# Nanobody design against an Escherichia VirK/YbjX family protein

Target, a VirK/YbjX family protein from Escherichia: MADILCTPCGFDREGELMLILRFNGTDVTRLSFSFIRWQGDYVLFVGGLQGPARGESGPEIIRQATRACYGLFPRRVLCEALTVIARVCGLDTVVAVSEENHVFRQLRYFYQKRGRFVARYSECWKSVGGARRETGFYVLPVPLARKAVGDVCARKRAEYRRRNALLDSIAREIQVRTGSSVMAFGD

Starting nanobody, numbered sequentially along its chain: QVQLVESGGGLVQAGGSLKVSCAASGRLSPASLLAWFRQAPGKEREFVSGIELFGYTKYADSVKGRFTISRDNTKNTVSLQMDSLKPEDTAVYYCAADRGLLTTISDEDGYYYWGQGTQVTVSS

The two are predicted to dock like this:
């Protein structure tokens, strides 16, 4: 059974939140984020992405969780959840830090200081359709793109329908828990 | 749909100052890249300055130290303060915005929304 948990981070900074994907009671992937205000707007800022806890079969539990999610990587599932949270909060902008981001230096330094920084951020953000800026941060699409079931070969269409149903159920659950029904994001 | 409308152009003597502004008639994401381009008679349009989320800016070498770009999301505007103007700065100035997909701030081909332009003329 795979679950998503939203909780304050274990660090002292208020306003920092964490999404955790658990599989059979084990934390598989963690995504740390915060709300940042800039010129009267808010953006969701992803400052951390972490794999399974030390000492276990990290690649194996990721593989098992991915299979349970019909081939969706845990990080893809968490990014979906984050973009839904953004929409529910009336936000249309999700950004993520990389090692080269001078504009986000204070926030990047904060997450690096906590010792849970995943070294391959750029690969993760590119995999969900993130656009890299010259400053080194990524802008993530809101919502994330989905492959049309009609463009999938017949053999895989059932799996892709299950993926989309899972992502839709996550969206519904987030909307219910926040007390919001539907929120408009630009157009 | 976003429409961009420039204002503030005019005639100014060399060494003078002028501020051009661009107002958007619709929602621009905080992550949108906003830029000024210019086109002098008989020349290709060229990048002047751009501004990104959290205040990162870029300037063409020919205007560094003289021009200052700024953005005000609460007013949905981008502005270009032009100081120490030279006759070579004479051009139509265009405001442009991307849709969040552009990776290089000076890449003209990546900008989706464009204004109609405002004329700046610098007399010698």
């Amino acid at each position: 059974m795979a679950d998503i948990l939203c909780t304050p981070c274990g660090f002292d900074r208020e306003g920092e939140l964490m999404l955790i994907l658990r599989f059979n009671g084990t934390d598989v992937t963690r995504l740390s984020f915060s709300f940042i205000r800039w010129q009267g707007d808010y953006v969701l800022f992803v400052g951390g992405l972490q794999g399974p806890a030390r000492g276990e079969s990290g690649p194996e539990i990721i593989r098992q969780a991915t299979r349970a999610c019909y081939g969706l990587f845990p990080r893809r599932v968490l990014c979906e959840a984050l973009t839904v949270i953004a929409r529910v909060c009336g936000l249309d902008t999700v950004v993520a830090v990389s090692e080269e981001n001078h504009v986000f230096r204070q926030l990047r330094y904060f997450y690096q200081k906590r010792g849970r920084f995943v070294a391959r951020y750029s690969e993760c953000w590119k995999s969900v359709g993130g656009a890299r800026r010259e400053t080194g941060f990524y802008v993530l699409p809101v919502p994330l793109a989905r492959k049309a079931v009609g463009d999938v070969c017949a053999r895989k269409r059932a799996e892709y329908r299950r993926r989309n149903a899972l992502l839709d159920s996550i969206a519904r659950e987030i909307q219910v828990r926040t007390g919001s029904s539907v929120m408009a994001f630009g157009d | 749909q976003v429409q961009l409308v420039e204002s503030g152009g005019g005639l100014v003597q060399a060494g003078g100052s002028l501020k051009v502004s661009c107002a958007a008639s619709g929602r621009l994401s905080p992550a949108s890249l906003l830029a000024w381009f210019r086109q002098a008679p008989g020349k290709e349009r060229e990048f002047v300055s751009g501004i990104e989320l959290f205040g990162y800016t870029k300037y063409a070498d020919s205007v560094k130290g003289r021009f200052t770009i700024s953005r005000d999301n609460t007013k949905n505007t981008v502005s270009l303060q032009m100081d120490s103007l030279k006759p070579e700065d004479t051009a139509v100035y265009y405001c442009a915005a991307d849709r969040g997909l552009l990776t290089t701030i000076s890449d003209e081909d990546g900008y989706y929304y464009w204004g109609q332009g405002t004329q700046v003329t610098v007399s010698s």

All structures and outcomes here are computed, and none is measured by experiment.

## L53→F + L102→A

Binder L53, in CDR2, rests against target W38, V43 and V95, while the backbone of CDR3's L102 hydrogen-bonds to target R133. The predicted effect on binding is neutral, so the starting design remains the running best. F53 adds target F137 without evident benefit. A102 keeps the hydrogen bond, which needs no particular side chain.

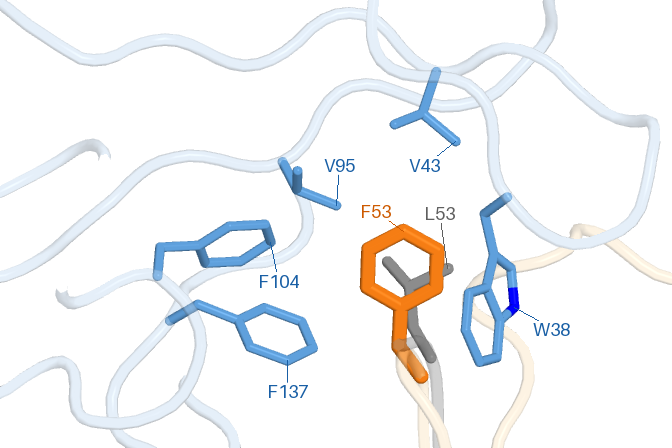
L53→F beside target W38, V43, V95 and F137, with the old side chain gray, the new one orange and target residues blue. Here and below, any dashes link polar atoms that lie close in one sampled model; the discussion ignores those that don't recur across predictions.

## P30→V

In CDR1, P30 lies against target D41 and V43. This candidate is predicted to bind more tightly and becomes the running best. V30 contacts target W38 and D41, and its backbone hydrogen-bonds to D92. Binder A31 also gains packing and a backbone hydrogen bond with target T93, and binder L101 reaches target P141. Removing proline frees a backbone NH and probably lets the loop settle against the target.

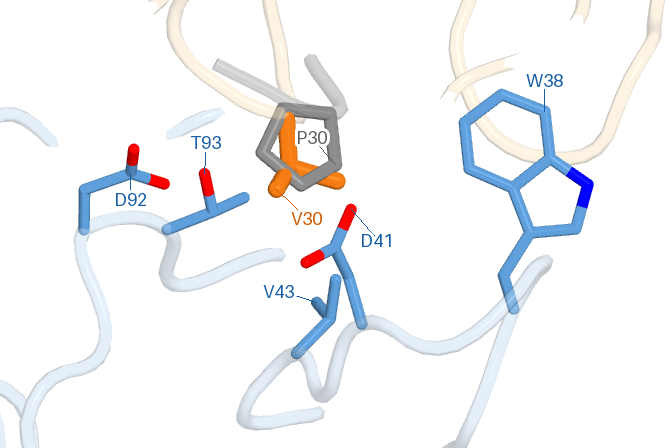
P30→V with target W38, D41, V43, D92 and T93.

## K58→R + G100→R

CDR2's K58 forms a salt bridge with target E134, and the backbone of CDR3's G100 hydrogen-bonds to target R133. The mutations sharply reduce predicted affinity and are dropped. No reliable pose emerges. Position 58 keeps its charge, so a plausible but unisolated cause is the arginine at 100, where the loop may need glycine's compactness or flexibility.

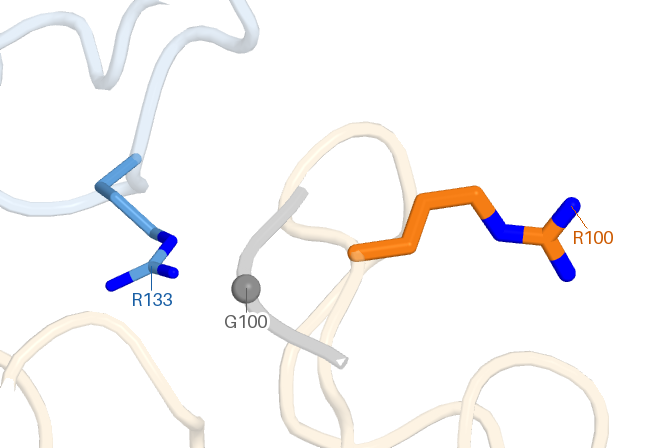
G100→R overlaid on the earlier pose, with target R133.

## S29→Y + T104→Y

S29 in CDR1 hydrogen-bonds to target T93, while T104 in CDR3 only grazes target E134. The pair is expected to weaken the complex greatly and is discarded. The nanobody cannot be placed with confidence, perhaps because one or both rings crowd sites suited to small residues.

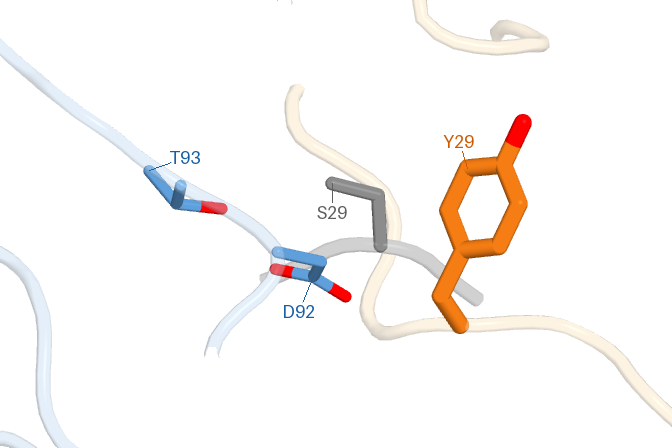
S29→Y overlaid on the earlier pose, with target D92 and T93.

## R27→K + E52→Y

CDR1's R27 makes a salt bridge with target D41. CDR2's E52 lies against target R133 and hydrogen-bonds to T135. The modelled interaction loses much of its strength, and the running best stands. The binding geometry is unresolved. Lysine preserves its position's charge, whereas tyrosine removes an acid beside the target's arginine, making it the likelier culprit.

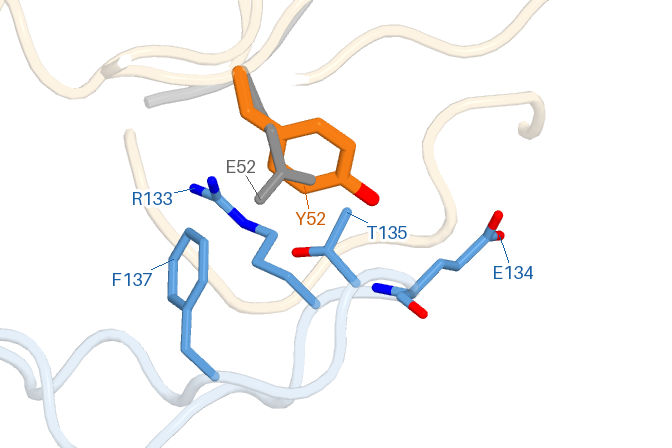
E52→Y overlaid on the earlier pose, with target R133, E134, T135 and F137.

## T104→D

Binder T104 makes only marginal contact with target E134. The variant is predicted to bind far worse and is set aside. It has no dependable pose, a result that so slight a contact does not explain. Replacing threonine may disturb the shape of CDR3, and E134 could also repel the new acid.

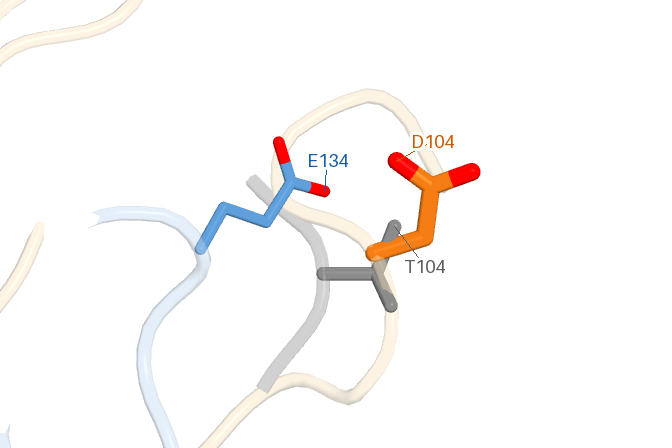
T104→D overlaid on the earlier pose, with target E134.

## T103→G

In CDR3, T103 sits against target A131 and R132. The computed effect on binding is strongly negative, so threonine stays. No convincing complex forms. Glycine offers no side chain to this target strand and may leave the loop too flexible.

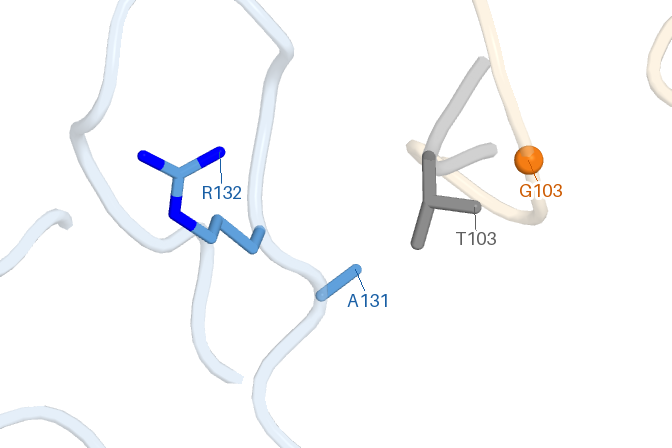
T103→G overlaid on the earlier pose, with target A131 and R132.

## S29→E + I105→R

Binder S29 hydrogen-bonds to target T93, and the backbone of CDR3's I105 does so to target E134. This candidate is predicted to bind much less tightly than the running best and is dropped. Its placement is uncertain. Like the earlier tyrosine, glutamate may be too large at 29, and it brings an acid near target D92, though R105 could equally be responsible.

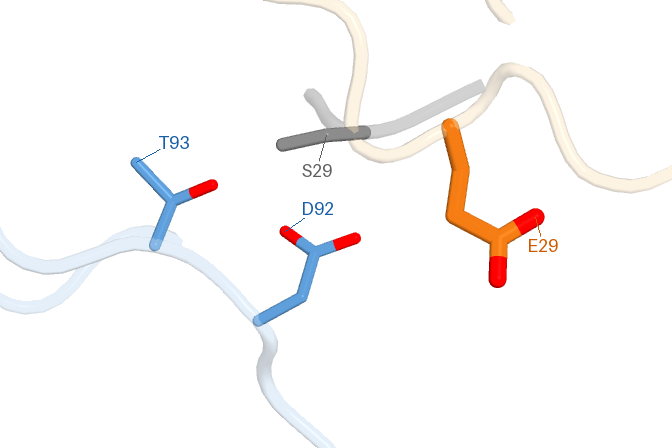
S29→E overlaid on the earlier pose, with target D92 and T93.

## L53→F + Y56→V

In the running best, CDR2's L53 touches target W38, and Y56 touches target T135. The mutations reduce predicted affinity and are not kept. F53 spreads across target W38, V95, F137 and V139, and V56 still reaches T135. However, the binder loses R27's salt bridge, V30's hydrogen bond and L101's contact with target V139. The added packing seems to cost contacts elsewhere, although L53→F was tolerated in an earlier pair and cannot take the blame alone.

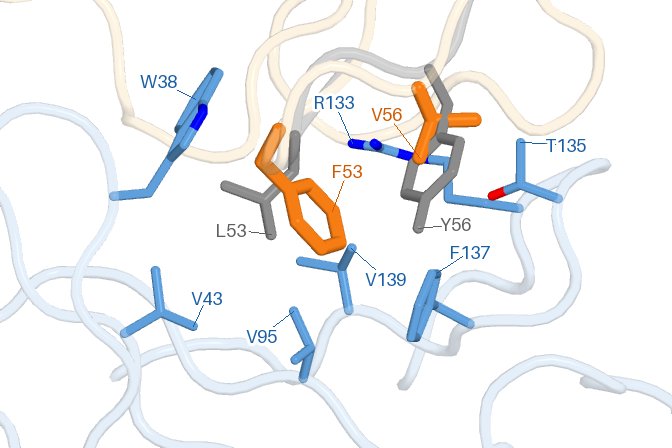
L53→F + Y56→V with target W38, V95, T135, F137 and V139.

## E52→H + G100→S

Binder E52 contacts target R133 and T135, and the backbone of binder G100 bonds to R133. The pair is expected to weaken the complex severely and is discarded. No trustworthy pose is found. Either losing the acid or constraining the glycine position could upset the arrangement around R133.

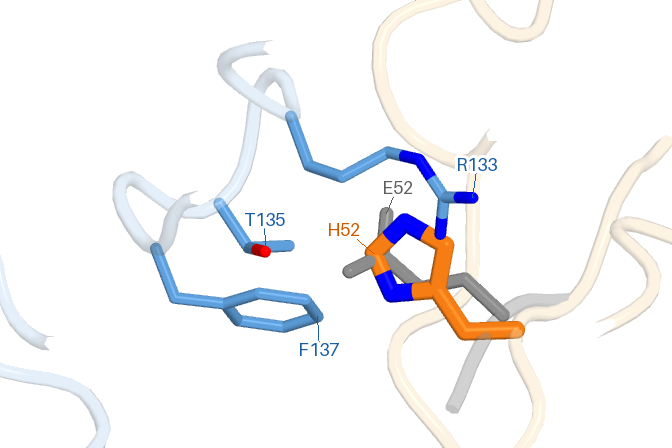
E52→H overlaid on the earlier pose, with target R133, T135 and F137.

## Y56→F + G100→I

Binder Y56 leans on target T135, while binder G100 makes its backbone hydrogen bond to target R133. The modelled interaction is far weaker, leaving the running best unchanged. The nanobody shifts: F56 adds target V103, and I100 trades its hydrogen bond for packing on target V139. Binder V30 loses target D41 and D92, and binder A31 loses its bond to T93. A side chain at 100 may force the rearrangement, though the paired mutation leaves this uncertain.

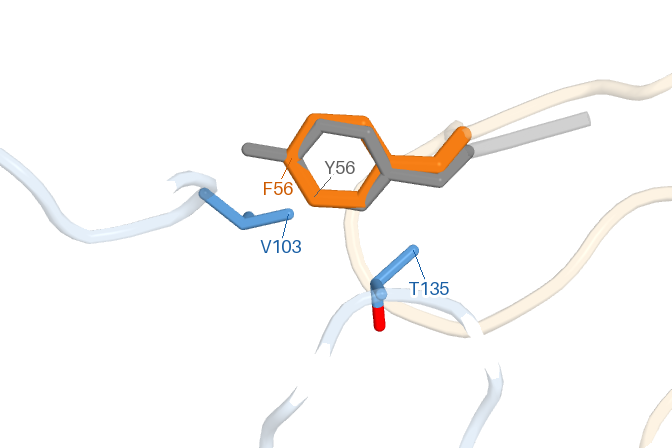
Y56→F with target V103 and T135.

## E52→Y + F54→Y

In CDR2, E52 meets target R133 and T135, and F54 nestles against target I36 and W38. The variant is predicted to bind far worse and is dropped. It finds no well-defined pose. Loss of the acid at 52 is again a suspect, but a hydroxyl at 54 may also suit the hydrophobic patch poorly.

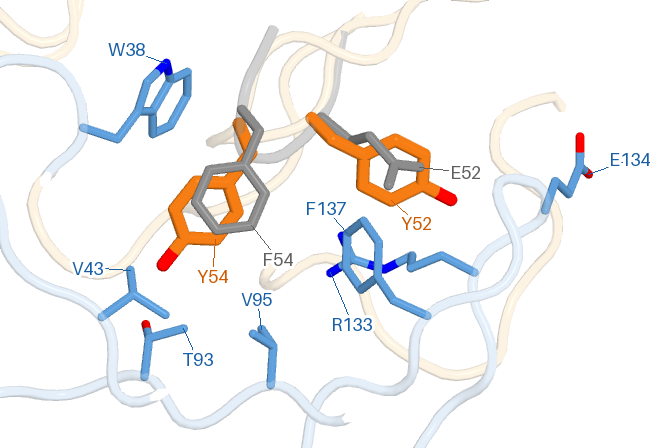
E52→Y + F54→Y overlaid on the earlier pose, with target W38, V43, R133 and F137.

## A31→H + L102→V

CDR1's A31 makes backbone hydrogen bonds to target T93 and R133 and touches T93 and V139. Binder L102 also bonds to R133 through its backbone. The predicted effect on binding is neutral, and neither mutation is retained. Both new residues preserve these contacts, although binder S29 loses its bond to T93. Reliance on the backbone probably explains the tolerance.

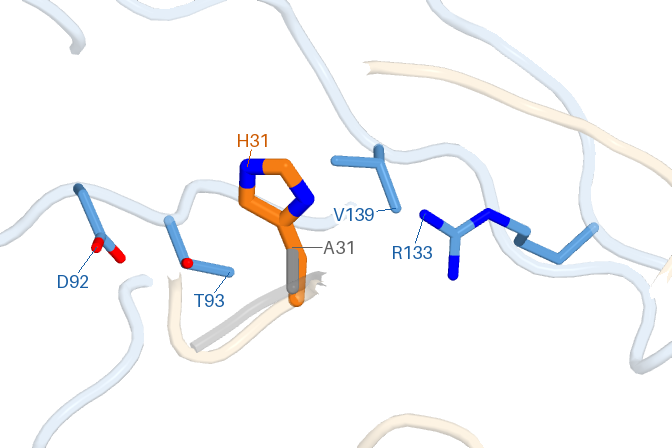
A31→H with target D92, T93, R133 and V139.

## V30→P + T103→P

Binder V30 contacts target W38 and D41 and hydrogen-bonds to D92, while binder T103 rests on target A131 and R132. This candidate is predicted to bind less tightly and is set aside. Restoring proline at 30 removes the D92 bond, and binder A31 loses target T93, undoing the earlier gains. P103 merely brushes target R132 to E134. New contacts from binder P30 to target V43 and binder L53 to target V95 apparently do not compensate.

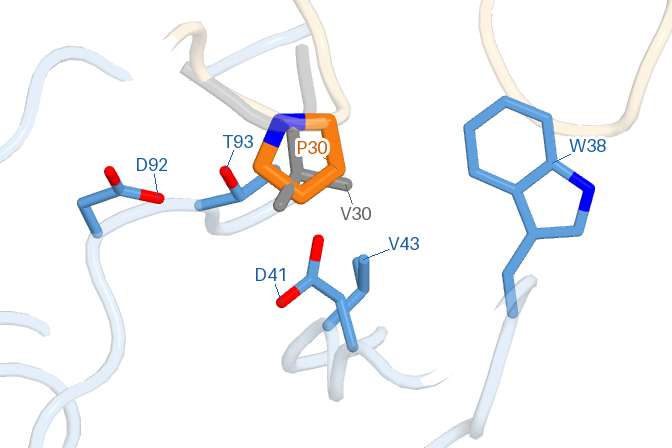
V30→P with target W38, D41, V43, D92 and T93.

## V30→D

Binder V30 lies among target W38, D41 and D92. The substitution greatly reduces predicted affinity, so valine stays. No credible pose remains. Unlike valine or proline, aspartate places a negative charge near two target acids, which probably repel it.

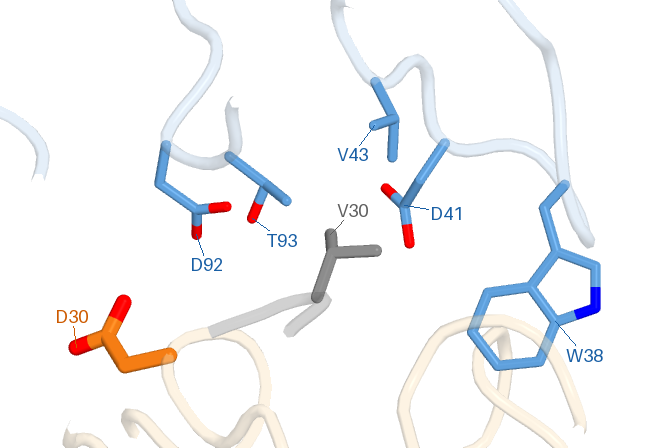
V30→D overlaid on the earlier pose, with target W38, D41 and D92.

## L33→I + T103→N

CDR1's L33 abuts target R133, and CDR3's T103 abuts target A131 and R132. The pair is expected to strengthen the complex and becomes the running best. I33 keeps its contact, while N103 hydrogen-bonds to the backbone of target R132. That bond, which the side chains of glycine and proline cannot offer, may explain the gain, though neither mutation is tested alone. Binder R27 loses its salt bridge to target D41, so that bridge appears dispensable.

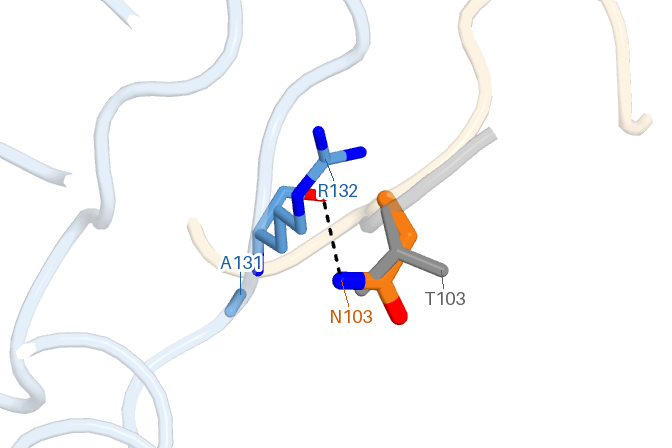
T103→N with target A131 and R132.

## G55→R + L102→G

CDR2's G55 scarcely reaches target W38, and the backbone of binder L102 bonds to target R133. The modelled interaction gains strength, and both mutations are carried forward. R55 forms a salt bridge with target D41 and hydrogen-bonds to the backbone of Q39, while G102 keeps its bond. Binder L53 and F54 also engage D41, F54 partly through its backbone, as binder V30, L53 and R71 leave target W38. This regrouping around D41 probably drives the gain, but G102 may contribute.

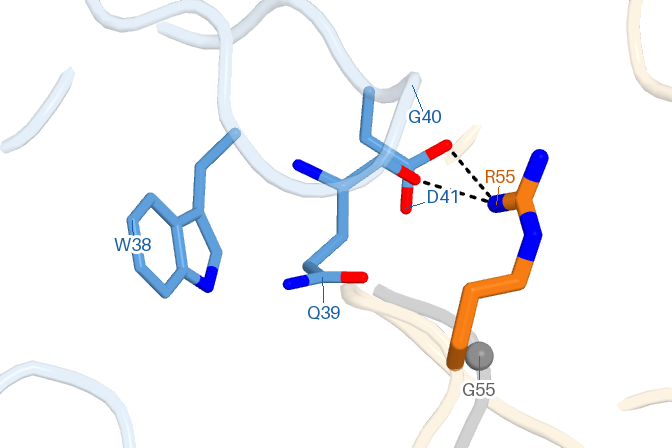
G55→R with target W38, Q39, G40 and D41.

## The final design

The best design overall carries P30→V + L33→I + G55→R + L102→G + T103→N. It has a confidently modelled interface and is predicted to bind far better than the start.

Final sequence: QVQLVESGGGLVQAGGSLKVSCAASGRLSVASILAWFRQAPGKEREFVSGIELFRYTKYADSVKGRFTISRDNTKNTVSLQMDSLKPEDTAVYYCAADRGLGNTISDEDGYYYWGQGTQVTVSS

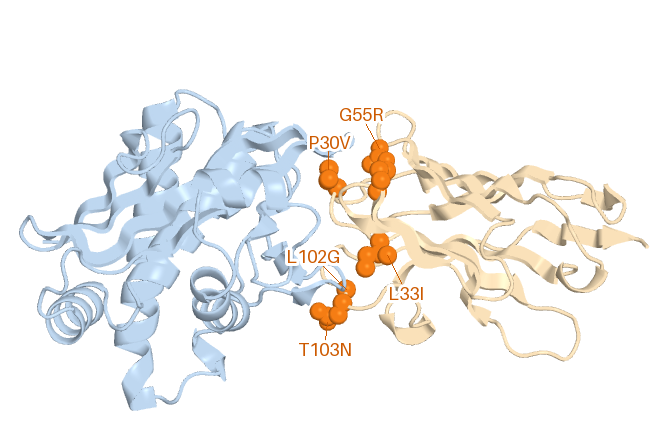
The whole final complex, with the target pale blue, the binder pale orange and side chains that differ from the start as orange spheres.

## What this target wants

Along target R132 to T135, the predictions favor a CDR3 that hydrogen-bonds through its backbone at 100, 102 and 105, with asparagine at 103 and threonine at 104. Binder E52 and K58 complement the charges of target R133 and E134. Every candidate that replaces E52 or G100 fares far worse, though always alongside another mutation. Position 102 accepts several smaller residues.

Around target D41, D92 and T93, the predictions favor a small polar residue at binder 29, valine with its free backbone NH at 30, and arginine at 55. Hydrophobic packing comes from binder F54, against target W38, V43, F104 and F137, and from binder L101, against target A131, V139 and P141.

The clearest changes to avoid are aspartate at 30 or 104 and glycine at 103, each strongly unfavorable on its own in the predictions. Proline at 30 is less favorable than valine, and a larger ring at 53 shows no predicted benefit in either pairing.